A lone tryptophan follows a run of prolines near the C terminus of the bacterial nitrogen fixation protein NifX. It belongs to a site made of helices, strands and loops, against which a 93-residue minibinder was modelled. All structures and binding effects described here were predicted by computation, not measured.

The target sequence was: MKVAFATTDGVNIDEHFGRCGMFAVYELTKDDYKFIEMRKFAEGRDAAIEETKGMGQIHDERVADKVGRLSDCKIVYMTEIGGPSAARLVKKGMMPLKVKGVIPIEEALKLLLDKLKTSPPPWLKKAINNLS

The starting binder, which served as the first lead, was: GYKTLLRLLKKSDLTEDEKDFMKIFYREMDGWDPAEESPERAWERLFRFFVKLARKKGKNLSRKEYEREFEKVMERVAKFYLDNNFELMYNDN

Predicted starting complex, target first:
Amino acid sequence: MKVAFATTDGVNIDEHFGRCGMFAVYELTKDDYKFIEMRKFAEGRDAAIEETKGMGQIHDERVADKVGRLSDCKIVYMTEIGGPSAARLVKKGMMPLKVKGVIPIEEALKLLLDKLKTSPPPWLKKAINNLS
Amino acid sequence: GYKTLLRLLKKSDLTEDEKDFMKIFYREMDGWDPAEESPERAWERLFRFFVKLARKKGKNLSRKEYEREFEKVMERVAKFYLDNNFELMYNDN
Repeated sequence: MKVAFATTDGVNIDEHFGRCGMFAVYELTKDDYKFIEMRKFAEGRDAAIEETKGMGQIHDERVADKVGRLSDCKIVYMTEIGGPSAARLVKKGMMPLKVKGVIPIEEALKLLLDKLKTSPPPWLKKAINNLS
Repeated sequence: GYKTLLRLLKKSDLTEDEKDFMKIFYREMDGWDPAEESPERAWERLFRFFVKLARKKGKNLSRKEYEREFEKVMERVAKFYLDNNFELMYNDN
């Protein structure tokens, strides 16, 4: 099972979903996790410029592209996300998880592994039986 | 769990109609399995519940108007779910 993390440094969950230009992707098994890759997106300053020009359509297209390029991930962690992007993730069957403040990716992974054993997240209750 | 959802809804700024649909969303997504039902089919199923609920409240809209209203409600409901996901996930009542 793949999990994505909005990150600026590859170590911490520290960024807004829409603004984030980089996601760390991990593979989750029943008892462990493994880093796969960093996925990079052309966001950040360009998105801010487009907002000042009233180019909401261009922002929507970039969010839709980001969601599509993360759609192999079942779970996406971030520090913040807007309602429109949250709805897009839900529509794709992806679980968004908002963390409070900046926390290490590996801490979130350890908590997630423990939670999957005790009380799995929604949309993943039956998928847990397929983890090896 | 559902008791936690009711407590969180009481504190929320969602309208009564949005709260009513959030209860449906929570129920329908709690047991959802993407291996048995695609996300696209689940989205359409949620839309059908949305329309049914709106009709019970006396709304008679066009398909496009229902879709627009559903998308707006989903933005609010998905945001609420995300903002409270730790409590909803980790408190099983």

Each mutant was made from the current lead and compared with it. All mutations were in the binder, and residues of NifX are marked below as the target's.

Carrying F25M, the binder was predicted to bind more weakly. F25, in helix 2, had rested on target V90, whereas methionine found no stable partner, and binder M29 also lost touch with target W123. A rigid ring probably covered the valine better than a flexible chain could.

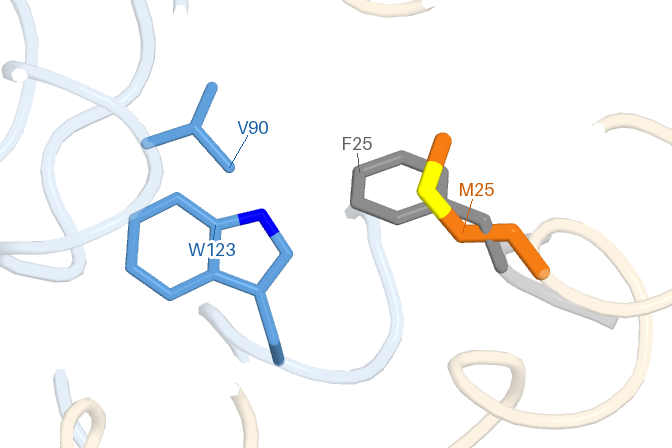
F25M beside target V90 and W123, with the old side chain gray, the new one orange and target residues blue. The close-ups each come from a single predicted structure, whose polar contacts are dashed; the text follows the consensus of the predictions, so the two can differ.

The A78E mutant bound far worse in the prediction and could not be placed reliably on the target. A78, in helix 4, had nestled against target A86 and A87. Such a close, nonpolar fit probably left neither room nor a charge partner for glutamate.

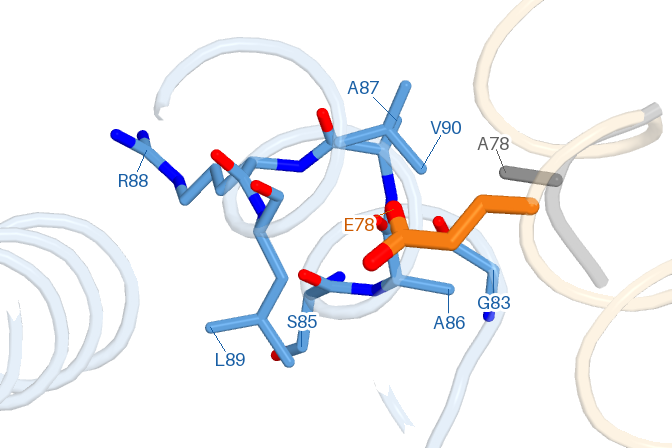
A78E, laid onto the earlier pose, with target G83 and S85 through V90.

E75M was expected to weaken binding greatly, and it too gave no dependable binding mode. E75, in helix 4, had lain against target G83 and P84. These residues begin a helix, where exposed backbone amides often favor a nearby negative charge, which methionine could not supply.

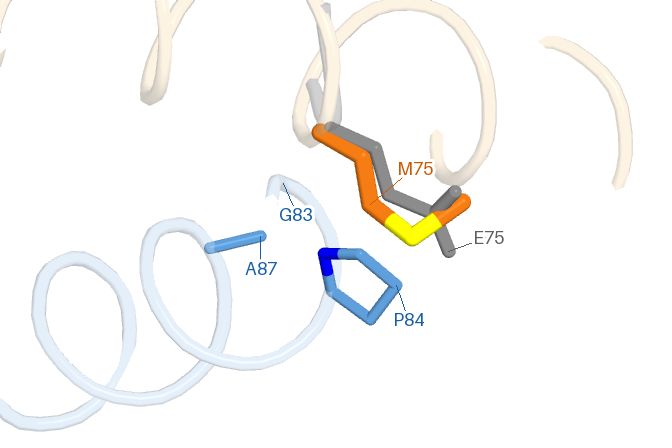
E75M, laid onto the earlier pose, with target G83, P84 and A87.

With E75H, the binder was probably weaker than the current lead. Histidine still met target G83 and P84, so occupying the space was apparently not enough. The result was consistent with a preference for the carboxylate.

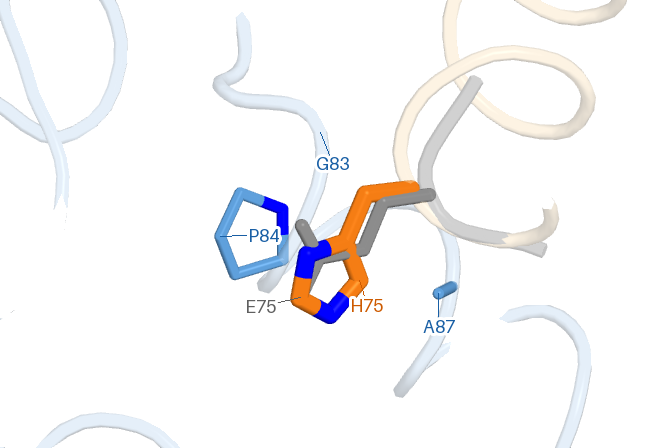
E75H with target G83, P84 and A87.

The W32F mutant was predicted to bind about as well. W32, in a loop, had leaned on target G93 and W123, while phenylalanine only grazed target W123 and K126. The larger ring's packing seemed to contribute little, and tryptophan was retained.

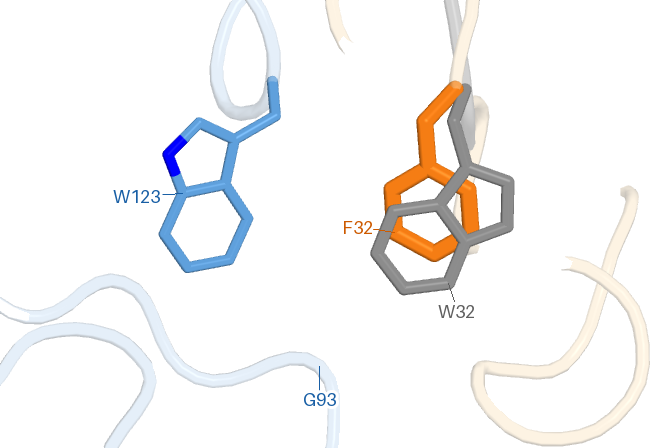
W32F with target G93 and W123.

P34R was computed to strengthen binding, and this mutant became the current lead. The loop proline had only brushed target W123, arginine made no lasting target contact, and binder W32 loosened its hold on target G93. The contacts did not explain the gain, although replacing proline may have let the loop adopt a more suitable shape.

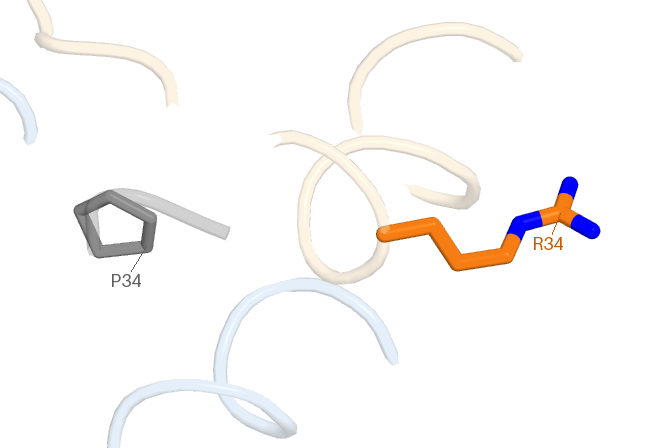
P34R, with the old binder laid onto the new pose and no target residue near enough to draw.

Carrying M29L, the binder was probably no different in affinity. This helix 2 position exchanged methionine's contact with target W123 for leucine's with target M95. One hydrophobic contact apparently substituted for another, and the lead kept M29.

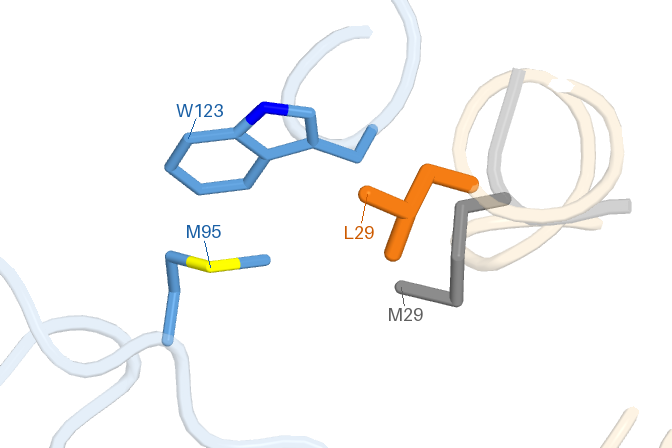
M29L with target M95 and W123.

The E75Y mutant was modelled as binding far worse, even though tyrosine touched target G83 and P84 and reached A87 as well. Methionine, histidine and tyrosine had now all fallen short of glutamate, suggesting that its charge or shape mattered more than added contact.

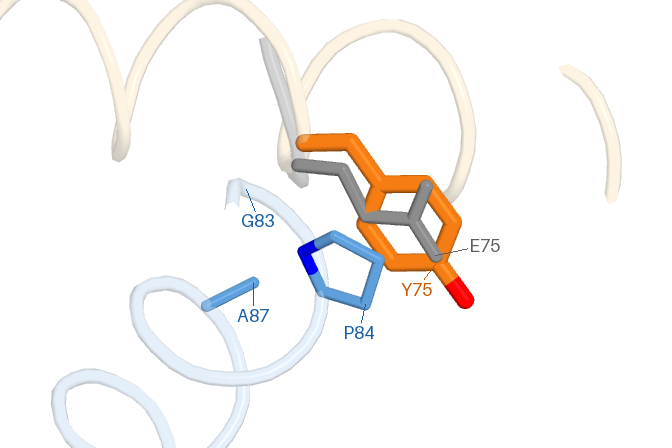
E75Y with target G83, P84 and A87.

The prediction for P39V was a large loss of binding. P39, in helix 3, had sat against target K92 and G93. Valine kept these contacts and added target K91, while binder D92 gained a hydrogen bond to target S119. The contacts therefore offered no explanation, but proline may have been needed to shape the start of its helix.

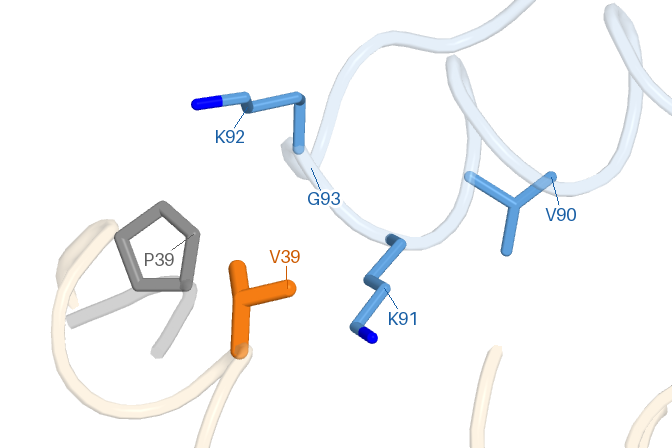
P39V with target V90, K91, K92 and G93.

With W43D, the binder was predicted to be much weaker, and its position on the target became uncertain. W43, in helix 3, had lain against target K91. Lysine has a long hydrocarbon stem that an indole can cover, and a short aspartate probably could not replace that packing despite its complementary charge.

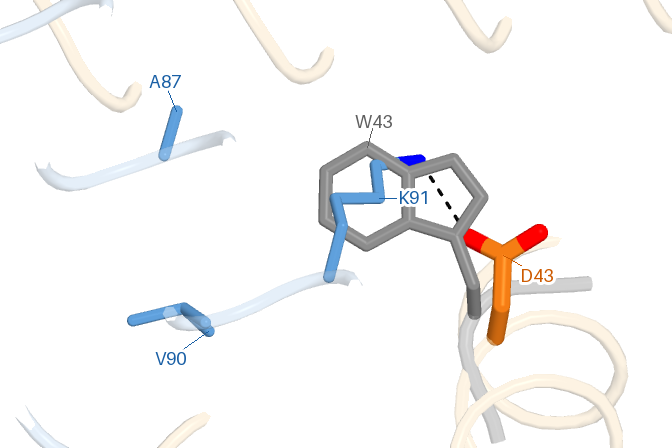
W43D with target A87, V90 and K91.

The F86Q mutant bound about as well in the model. F86, in helix 4, had contacted target K98 and V99, whereas glutamine only skimmed K98. Binder Y81 and Y90 also lost their packing on target M95 and K115, respectively, and binder N85 lost its hydrogen bond to target P96. Why these losses cost so little was unclear, and F86 stayed.

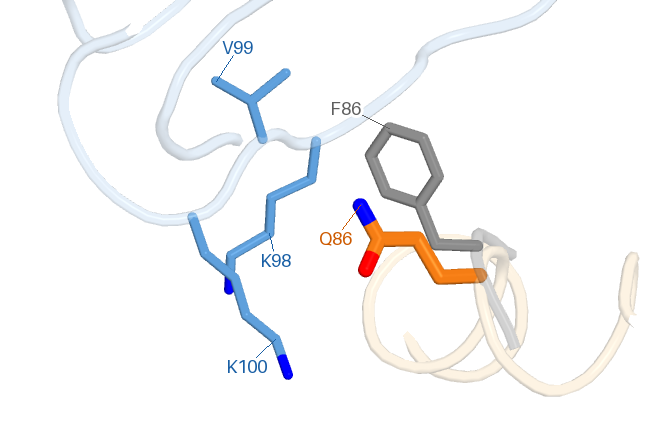
F86Q with target K98, V99 and K100.

A35L was expected to leave binding essentially unchanged, and it was not adopted. The loop alanine had been at the edge of contact with target K126, and leucine settled on no target residue. Extra hydrophobic bulk presumably had nothing to bury itself against.

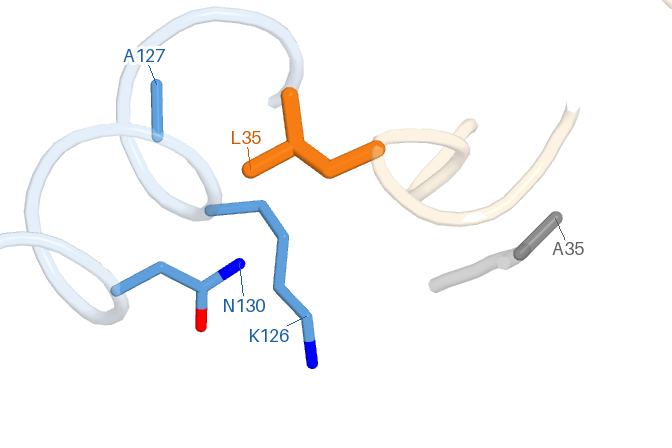
A35L, with the old binder laid onto the new pose, near target K126, A127 and N130.

Carrying P39L, the binder was probably weaker. Leucine kept the contact with target G93 but not K92, and binder A78 parted from target A87. The penalty was smaller than with valine, but both results suggested that proline's compact ring and constrained backbone suited this position.

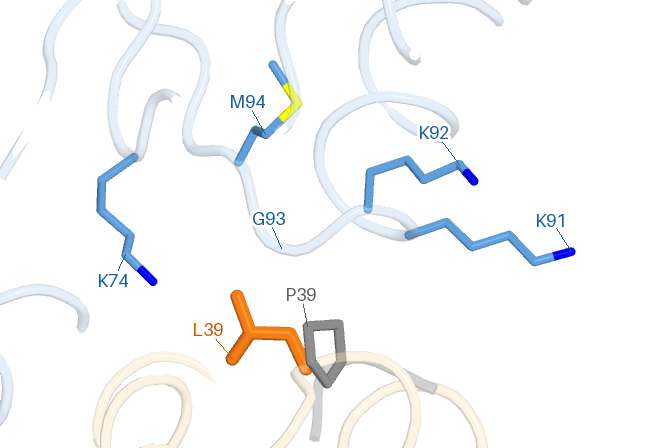
P39L with target K74 and K91 through M94.

The W32F mutant, now made with R34 present, was again predicted to bind about as well. Tryptophan by then only brushed target G93 and W123, and phenylalanine made a similarly faint contact with target P122. Neither ring appeared to serve as an anchor, and W32 remained.

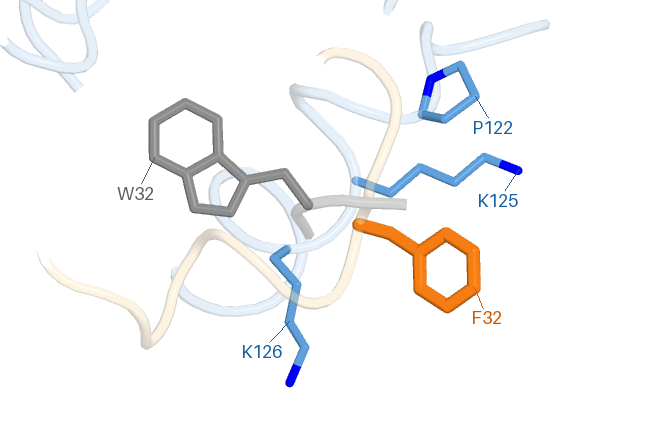
W32F, with the old binder laid onto the new pose, near target P122, K125 and K126.

N85S was computed to improve binding and was carried forward alongside P34R. N85, in helix 4, had hydrogen-bonded to the backbone of target P96 and touched L97. Serine kept the L97 contact but bonded to the backbone of target K98 instead. Binder W32 also gained packing on target M95, and binder D92 a hydrogen bond to target S119. The shorter polar side chain may have fitted the target strand more closely.

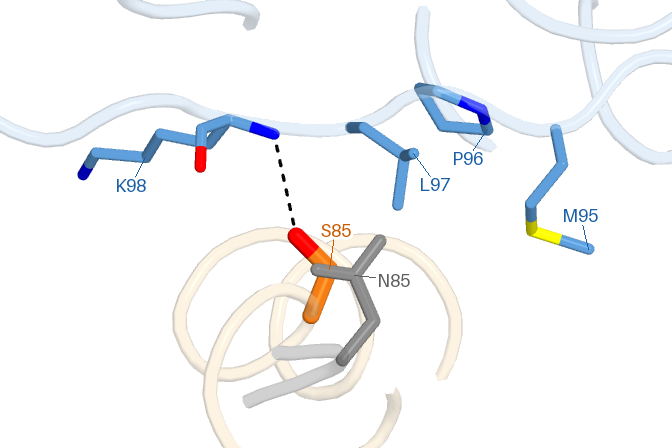
N85S with target M95, P96, L97 and K98.

With the reversion R34P, predicted binding fell far below that of the current lead. Both residues made only marginal contact with target K126, but with proline, binder M29 and W32 lost their packing on target M95, and W32 also left target V90. This supported an indirect role, in which the loop positioned neighboring side chains.

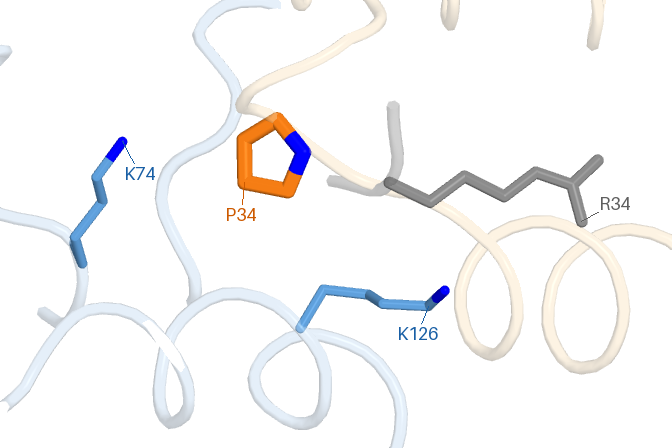
R34P, with the old binder laid onto the new pose, near target K74 and K126.

The Y90E mutant bound worse in the prediction. Y90, in helix 4, had covered target L111 and K115, and glutamate replaced this packing with a salt bridge to K115. Binder M29 and W32 also lost target M95, and binder W43 lost target V90. An exposed ion pair apparently could not compensate for the missing aromatic surface.

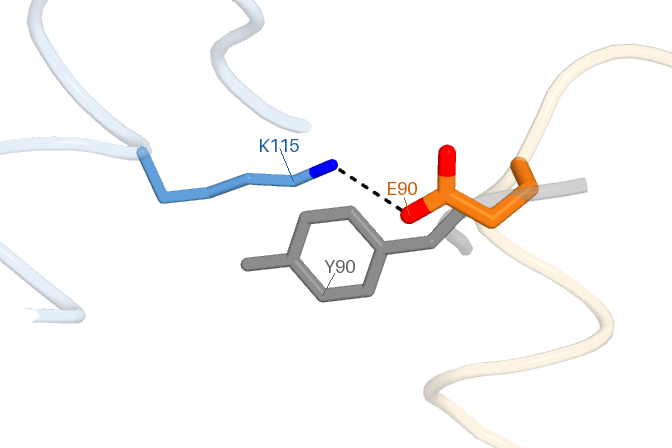
Y90E, with the old binder laid onto the new pose, beside target K115.

L82A was expected to strengthen binding, and it joined the current lead. L82, in helix 4, had touched target I81, P96, L97 and K98. Alanine kept the packing on P96, and its backbone formed a hydrogen bond with that of target K98. Binder S85 gained a hydrogen bond to the backbone of target P96 and binder F86 packed on target L97, although binder Y81 lost a hydrogen bond to target W123. Removing bulk probably let the binder settle closer to the strand.

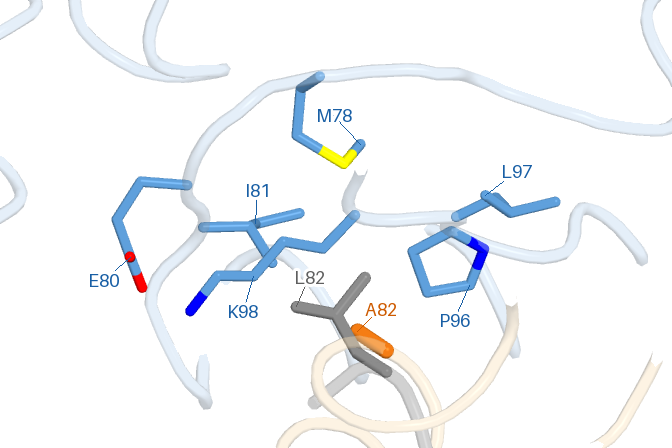
L82A with target M78, E80, I81, P96, L97 and K98.

Carrying D30N, the binder was probably no different in affinity, so D30 was kept. This helix 2 aspartate had rested on target P122, while asparagine lightly touched target P121, P122 and W123. Binder Y90 gained a hydrogen bond to the backbone of target L111, and binder S85 lost its bonds to target P96 and K98. These changes may have offset each other, and the charge itself seemed dispensable.

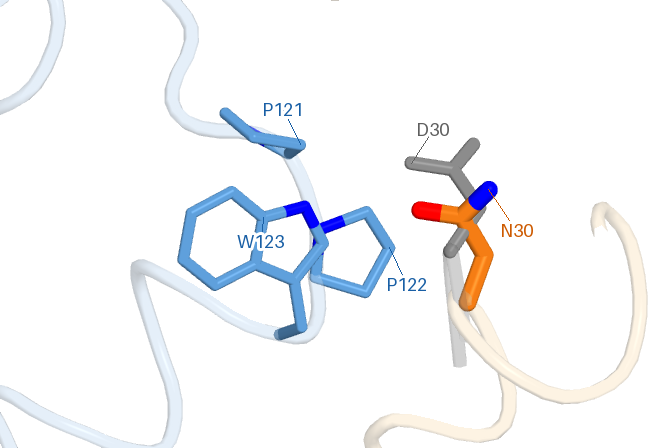
D30N with target P121, P122 and W123.

The best design overall was P34R+L82A+N85S. It had a confidently modelled interface and was predicted to bind far better than the starting binder.

Its sequence was: GYKTLLRLLKKSDLTEDEKDFMKIFYREMDGWDRAEESPERAWERLFRFFVKLARKKGKNLSRKEYEREFEKVMERVAKFYADNSFELMYNDN

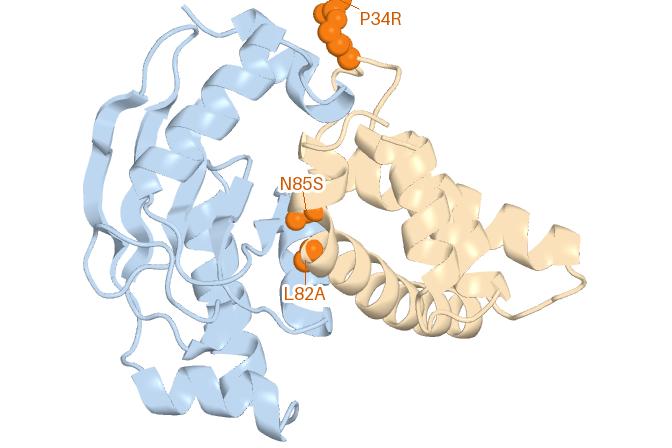
The final complex, with the target pale blue, the binder pale orange and side chains differing from the start shown as orange spheres.

Taken together, the predictions favored a close fit of binder helix 4 against the target, with small side chains at the tight spots. Alanine at 78 suited target A86 and A87, while alanine at 82 and serine at 85 accompanied hydrogen bonding to the backbone of target P96 and K98. Glutamate was preferred at 75, beside target G83 and P84. Binder K79 and D83 formed salt bridges with target E80 and K98, respectively, but were never varied.

Around this center, the predictions favored aromatic side chains: F25 on target V90, W43 on target V90 and K91, and Y90 on target L111 and K115. They also favored proline at 39 and arginine over proline at 34, while positions 29, 30, 32, 35 and 86 tolerated the substitutions tried. The changes to avoid, by these calculations, were a large charged residue at 78, extra bulk at 82, loss of the acid at 75, and trading an aromatic ring for an acid merely because a target lysine lay nearby.